Scientist: How does a nanobody grip a largely helical surface where exposed isoleucines lie among acidic side chains and arginines? That is the problem on 7,8-dihydroneopterin aldolase from Balneolales.

The target sequence is: MECITIKNLRFHAGHGYFPAEREKGNDFEVDITIWLELEAAATGDDLAATIDYGEAAEIAGDIMNGEPVKLVETLLYRIGESLTRAYPKAENIEVAVRKLNPPMEPSCEFTEVRSRWPRL

The starting nanobody is: QVQLQESGGGLVQAGGSLRLSCAASGRTYYLSSMGWFRKAPGKEREFVAAIDWFDGSTYYADSVKGRFAFSRDNAKNTVYLQMNSLKPEDTAVYYCVAARLGISPSDFSSKYDYWGQGTQVTVSS

A model of the two together, with the target as the first chain:
Amino acid sequence: MECITIKNLRFHAGHGYFPAEREKGNDFEVDITIWLELEAAATGDDLAATIDYGEAAEIAGDIMNGEPVKLVETLLYRIGESLTRAYPKAENIEVAVRKLNPPMEPSCEFTEVRSRWPRL
Amino acid sequence: QVQLQESGGGLVQAGGSLRLSCAASGRTYYLSSMGWFRKAPGKEREFVAAIDWFDGSTYYADSVKGRFAFSRDNAKNTVYLQMNSLKPEDTAVYYCVAARLGISPSDFSSKYDYWGQGTQVTVSS
């Protein structure tokens, strides 16, 4: 079983719990991995038998560039649910959302939430 | 590329009930909320109800709260507006609306990118 990976989609947006974060914004990265059988697409040169990774990126982008939310978990859930509705033929879908340089002590490069659909 | 189709409008006596339906087609995975607005002659478009597609939270205008109930059928990409205890002032064209991903349910019509053609509801005597 093969997968299609979109790695390090980058966004600047006002998601965050604190008012200063919503004003200044934070930097985010999104990874999407979609597991599906690709043999039919490859052997038939058939676009309809695969997925449009440009569309998957657009779905994530609409959520990430949309109205601010407080929790990265909310972004993760909405992206994963939307992708699952868009690609019912996928075996599973994994999403990760990273918040870069989060406002915390001790400091770190990012925090990341990650999950798979369907959820178990 | 989302299309909305309303149905269920008609003529009803005051105190009666109607159920409006709205079926979404096309790229429905782009929707984050759906709702209803209405327009009576000589009035601005008025917010009626909205539903958040992710958590199912419903929102109502004060004028319809307790009388109208909003629900959805995810399997059919369809939402319903159950309208009970109808009054003559509920007479209007009812528009199904939908917002693209990233837009929360709102009582501002400008937040909704997709609009149905409308269905007439007339409440008599």

Colleague: Every structure here is computed, and each edit's effect is inferred from the modelled interface, with nothing measured. Numbering runs sequentially along each chain. Initially, the binder's CDR1 meets target E55, E58 and I59, CDR2 lies against R78, E81 and R85, and CDR3 reaches from the isoleucines to loop residue E67.

Scientist: What happens with W53Q and L101T?

Colleague: The variant is expected to be a much weaker binder than the start, with no reliable placement. Binder W53 in CDR2 originally rests on target R85, and L101 in CDR3 on target I59, D62, I63 and S82. Both edits remove nonpolar surface, so either could be responsible.

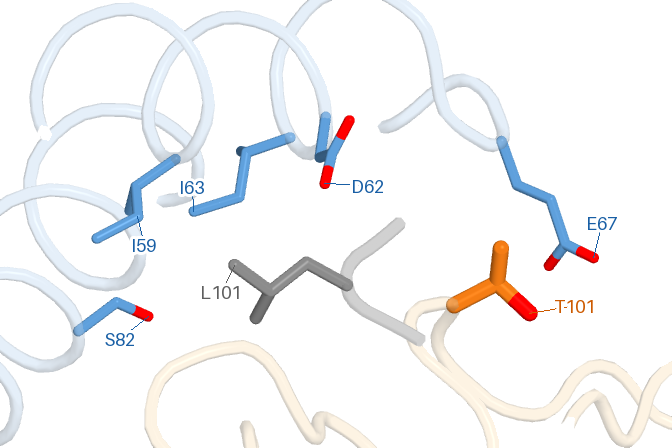
L101T is overlaid on the earlier pose near target I59, D62, I63, E67 and S82, with the old side chain gray, the new orange and target residues blue. Each close-up shows one of several predicted models, with close polar atoms joined by dashes; only those that persist from model to model count as bonds in the text.

Scientist: And Y30F with S104N?

Colleague: That pair is predicted to strengthen binding and becomes the running best. Binder residue 30 loses its hydrogen bond to target E58, but its ring now touches E55 and D62 as well as E58 and I59. In CDR3, N104 keeps the backbone hydrogen bond to target E67 without serine's additional bond, while binder Y29 leaves target I59. Broader ring contact may outweigh these losses, though neither edit is isolated.

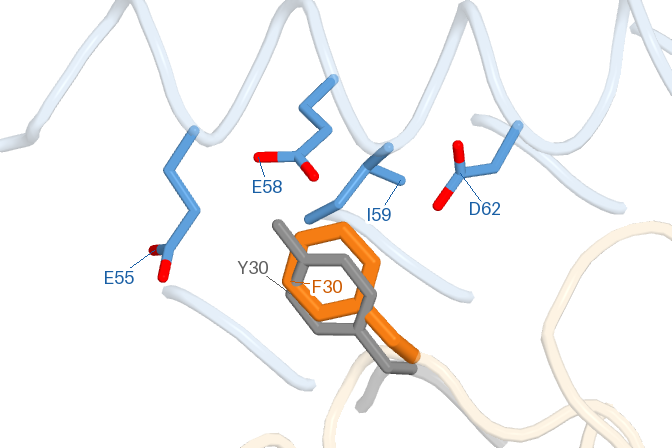
Y30F is shown with target E55, E58, I59 and D62.

Scientist: What about adding F30D and P105D?

Colleague: This scores far below the running best, and its pose is uncertain. Aspartate would replace binder F30's ring with negative charge among the target's carboxylates, probably causing repulsion. The CDR3 edit also removes a proline that leans on target R78.

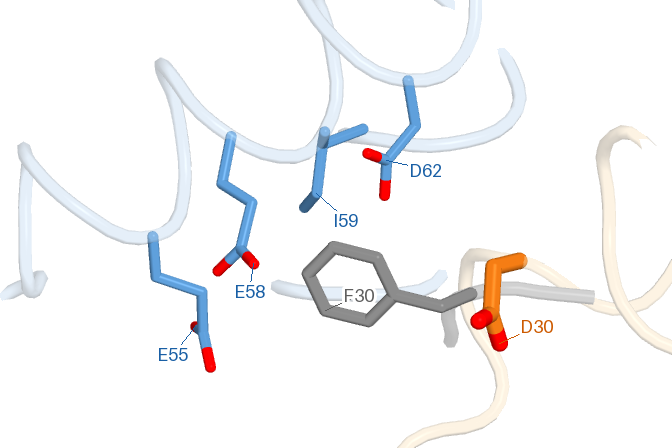
F30D is shown with target E55, E58, I59 and D62.

Scientist: How does D107P fare?

Colleague: It is predicted to weaken binding sharply, leaving no dependable pose. Binder D107 has no consistent target contact, so contacts don't explain this. Proline may distort CDR3 by restricting its backbone.

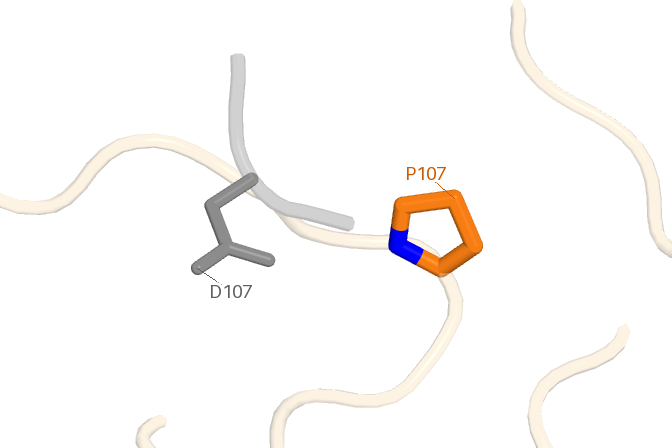
D107P is overlaid on the earlier pose, with no target residue close enough to draw.

Scientist: What do Y29F and F54I do?

Colleague: Together they score far below the running best. Binder residue 29 keeps target A86 but loses R85, and binder P105 loses target R78. In CDR2, I54 touches target E81 as well as R78, and binder D52 gains a salt bridge to R78. Those gains apparently cannot compensate, so the tyrosine hydroxyl, the ring at 54, or both may matter.

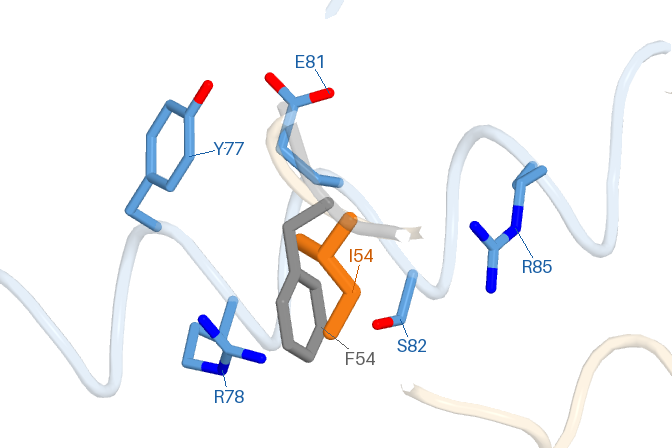
F54I is shown with target Y77, R78, E81, S82 and R85.

Scientist: And W53L alone?

Colleague: It scores about level with the running best, so tryptophan stays. A backbone hydrogen bond to target R85 gives way to a glancing contact, suggesting that the large ring contributes little here.

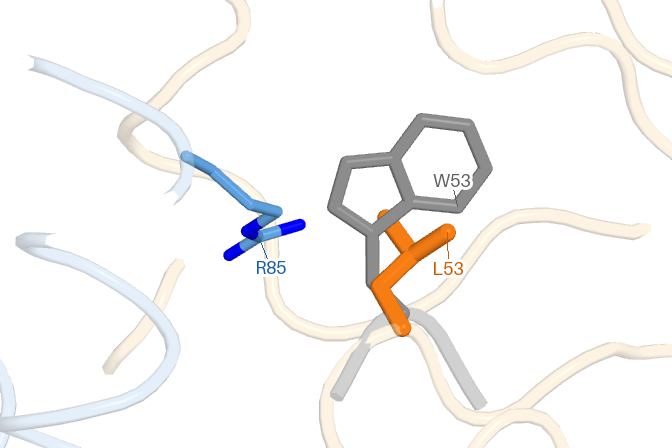
W53L is shown beside target R85.

Scientist: What about Y29T with F54P?

Colleague: That is expected to be a far weaker binder, and it cannot be placed confidently. Binder Y29 had covered target R85 and A86, and binder F54 target R78. The smaller replacements probably cover less, and proline may also bend CDR2.

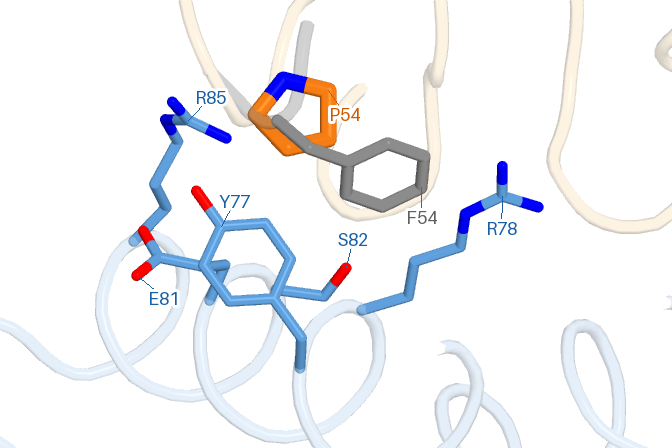
F54P is overlaid on the earlier pose near target Y77, R78, E81, S82 and R85.

Scientist: Suppose the edits are F30I and G102Y?

Colleague: They are predicted to weaken binding greatly, with no settled pose. The binder loses its flat ring against target I59 and the surrounding acids. It also gains bulk at the CDR3 glycine whose backbone bonds to that of target E67. Either could spoil the fit.

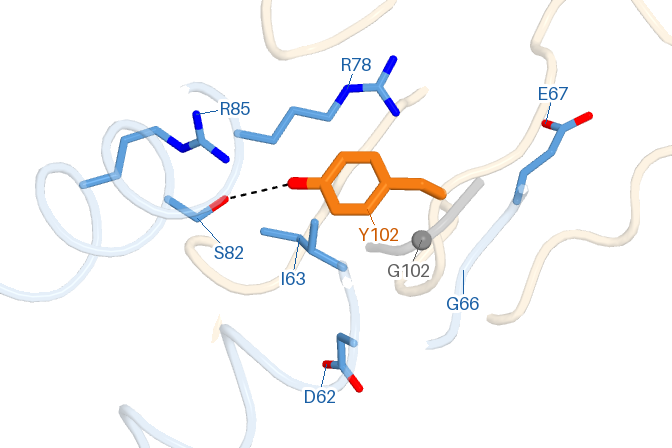
G102Y is shown with target D62, I63, G66, E67, R78, S82 and R85.

Scientist: How about I103T and F108D in CDR3?

Colleague: This variant scores above the running best, and both edits carry forward. Binder T103 only grazes target E67, where isoleucine had rested, and residue 108 has no steady contact either way. The gains lie elsewhere: binder R100 forms salt bridges with target E58 and D62, and binder F54 reaches target E81. Meanwhile, binder L101 and P105 release target D62 and R78, respectively. The more polar loop may settle differently, bringing its arginine to the acids.

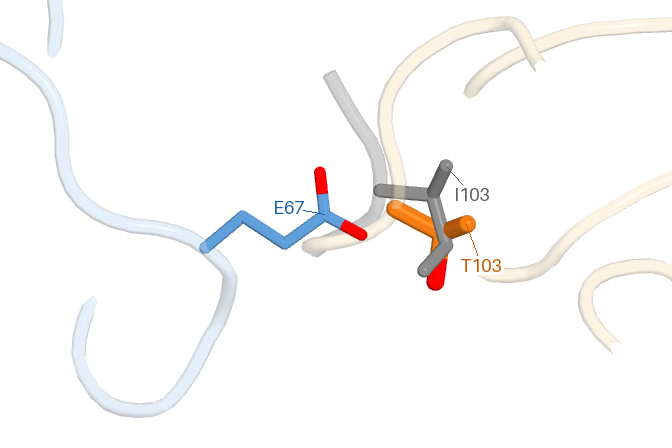
I103T is shown beside target E67.

Scientist: What follows from W53D and F54N?

Colleague: A much weaker binder is expected, with no trustworthy pose. These CDR2 rings had lain against target R85, R78 and E81. Aspartate might seem suited to arginines, but small polar groups probably cannot replace broad contact along those long side chains.

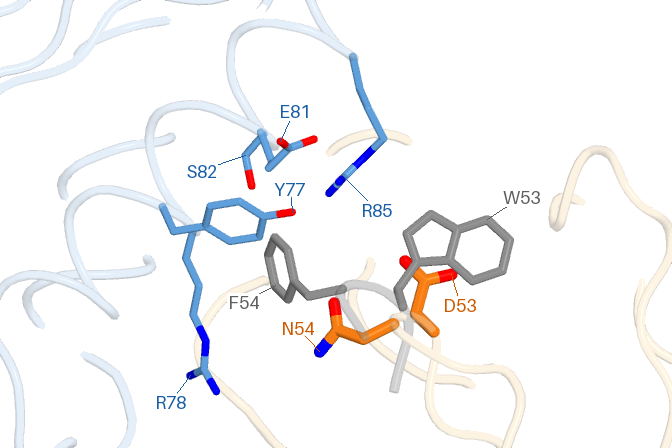
W53D and F54N are shown with target Y77, R78, E81, S82 and R85.

Scientist: And W53L on the present background?

Colleague: Here it is predicted to strengthen binding, and it joins the running best. Binder L53 makes a backbone hydrogen bond to target R85 in place of tryptophan's packing, and neighbouring F54 gains one to target Y77. Since this edit was neutral before I103T and F108D, its value seems to depend on CDR3.

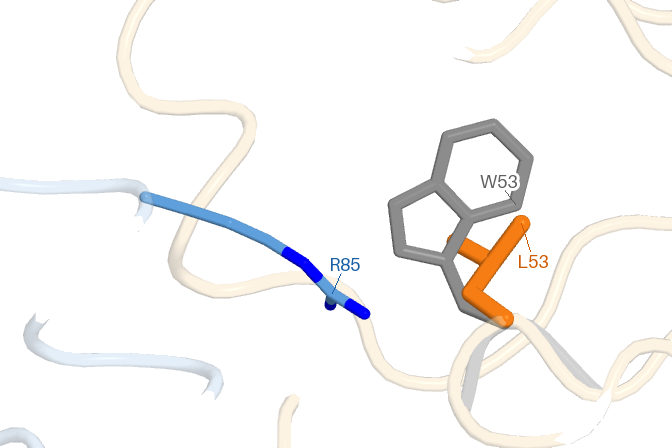
W53L is shown next to target R85.

Scientist: What about R27H with L53T?

Colleague: The pair scores below the running best. Binder R27 in CDR1 forms salt bridges with target E55 and E58, whereas the shorter, mostly neutral histidine just brushes E55. Binder T53 retains the backbone bond to target R85, so the lost bridges are the likelier cause, though that is not isolated.

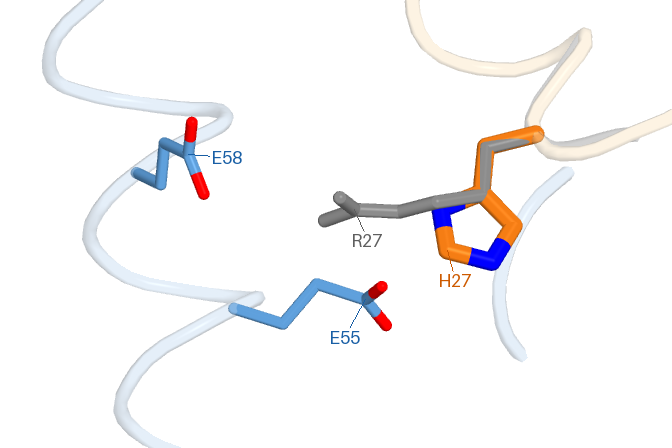
R27H is shown with target E55 and E58.

Scientist: What does G102Y do by itself?

Colleague: It is predicted to weaken binding. The backbone bond to target E67 survives, binder Y102 and L101 gain contact with target D62, and binder N104 bonds to target R78. These contacts don't explain the decline, but the loop may need glycine's backbone freedom.

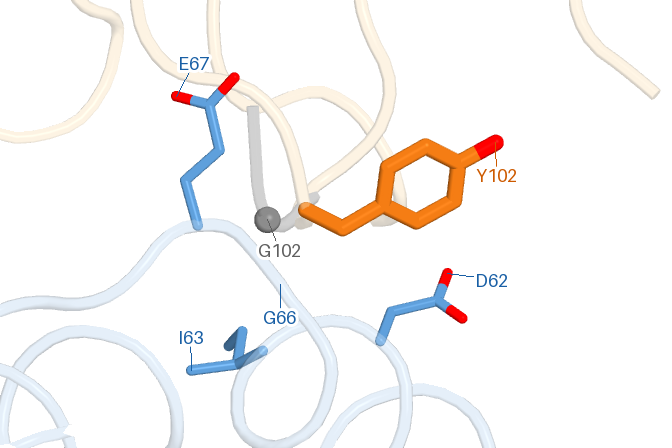
G102Y is shown with target D62, I63, G66 and E67.

Scientist: And F30K with L31Y in CDR1?

Colleague: This is expected to be a weaker binder. Binder K30 trades ring packing for salt bridges with target E58 and D62, while binder R100 loses its bridge to E58. Binder residue 31 goes from skimming target R85 to a backbone hydrogen bond, and binder L101 and N104 again pick up target D62 and R78. Lysine may simply compete for acids already paired, although L31Y could share the blame.

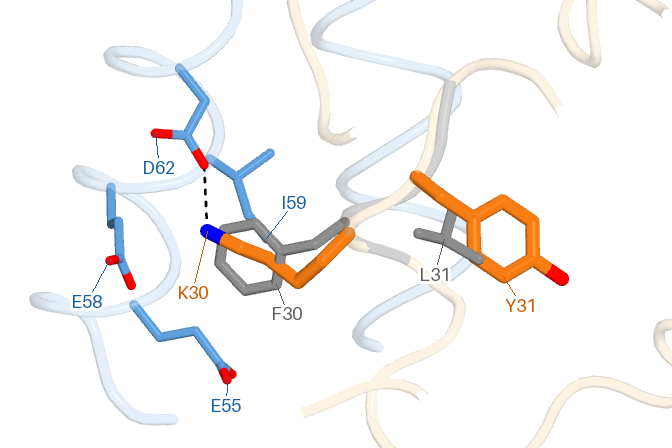
F30K and L31Y are shown with target E55, E58, I59 and D62.

Scientist: How does G102S compare?

Colleague: It scores below the running best. Serine preserves the backbone bond to target E67, with the same gains at binder L101 and N104. Small and large replacements both falling short points to backbone geometry more than bulk.

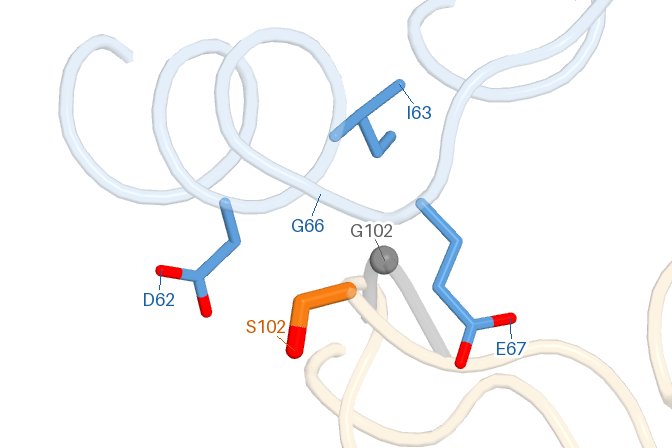
G102S is shown with target D62, I63, G66 and E67.

Scientist: Which design comes out best overall?

Colleague: The one carrying Y30F, W53L, I103T, S104N and F108D, which is expected to be a much stronger binder than the start and has a confidently modelled interface.

Its sequence is: QVQLQESGGGLVQAGGSLRLSCAASGRTYFLSSMGWFRKAPGKEREFVAAIDLFDGSTYYADSVKGRFAFSRDNAKNTVYLQMNSLKPEDTAVYYCVAARLGTNPSDDSSKYDYWGQGTQVTVSS

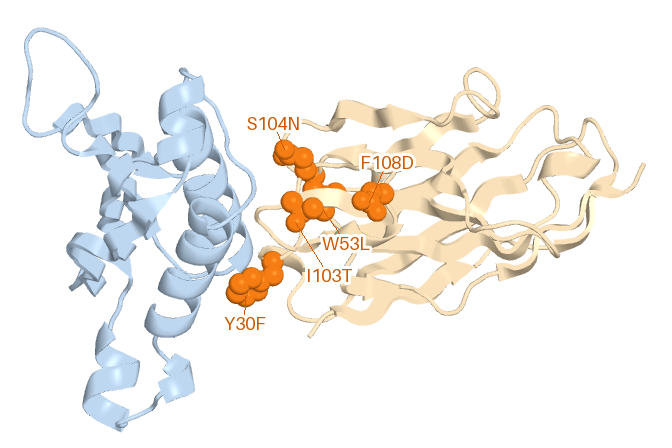
The final complex is shown with the target pale blue, the binder pale orange and side chains that differ from the start as orange spheres.

Scientist: So what does this target want from a binder?

Colleague: The predictions favor nonpolar contact bordered by positive charge. Binder Y29, F30 and L101 cover target I59 and its surroundings, while binder R27, R100 and K111 pair with target E55, E58, D62 and E67. In CDR2, they favor aromatic F54 against target Y77, R78 and E81, with leucine at 53 once CDR3 carries polar T103 and D108. Binder G102 and N104 hold target E67 through hydrogen bonds.

They disfavor replacing glycine 102 or putting proline at 107. Judging from paired edits, they also disfavor either charge at 30, losing arginine 27, and exchanging the nonpolar contact residues for small polar ones.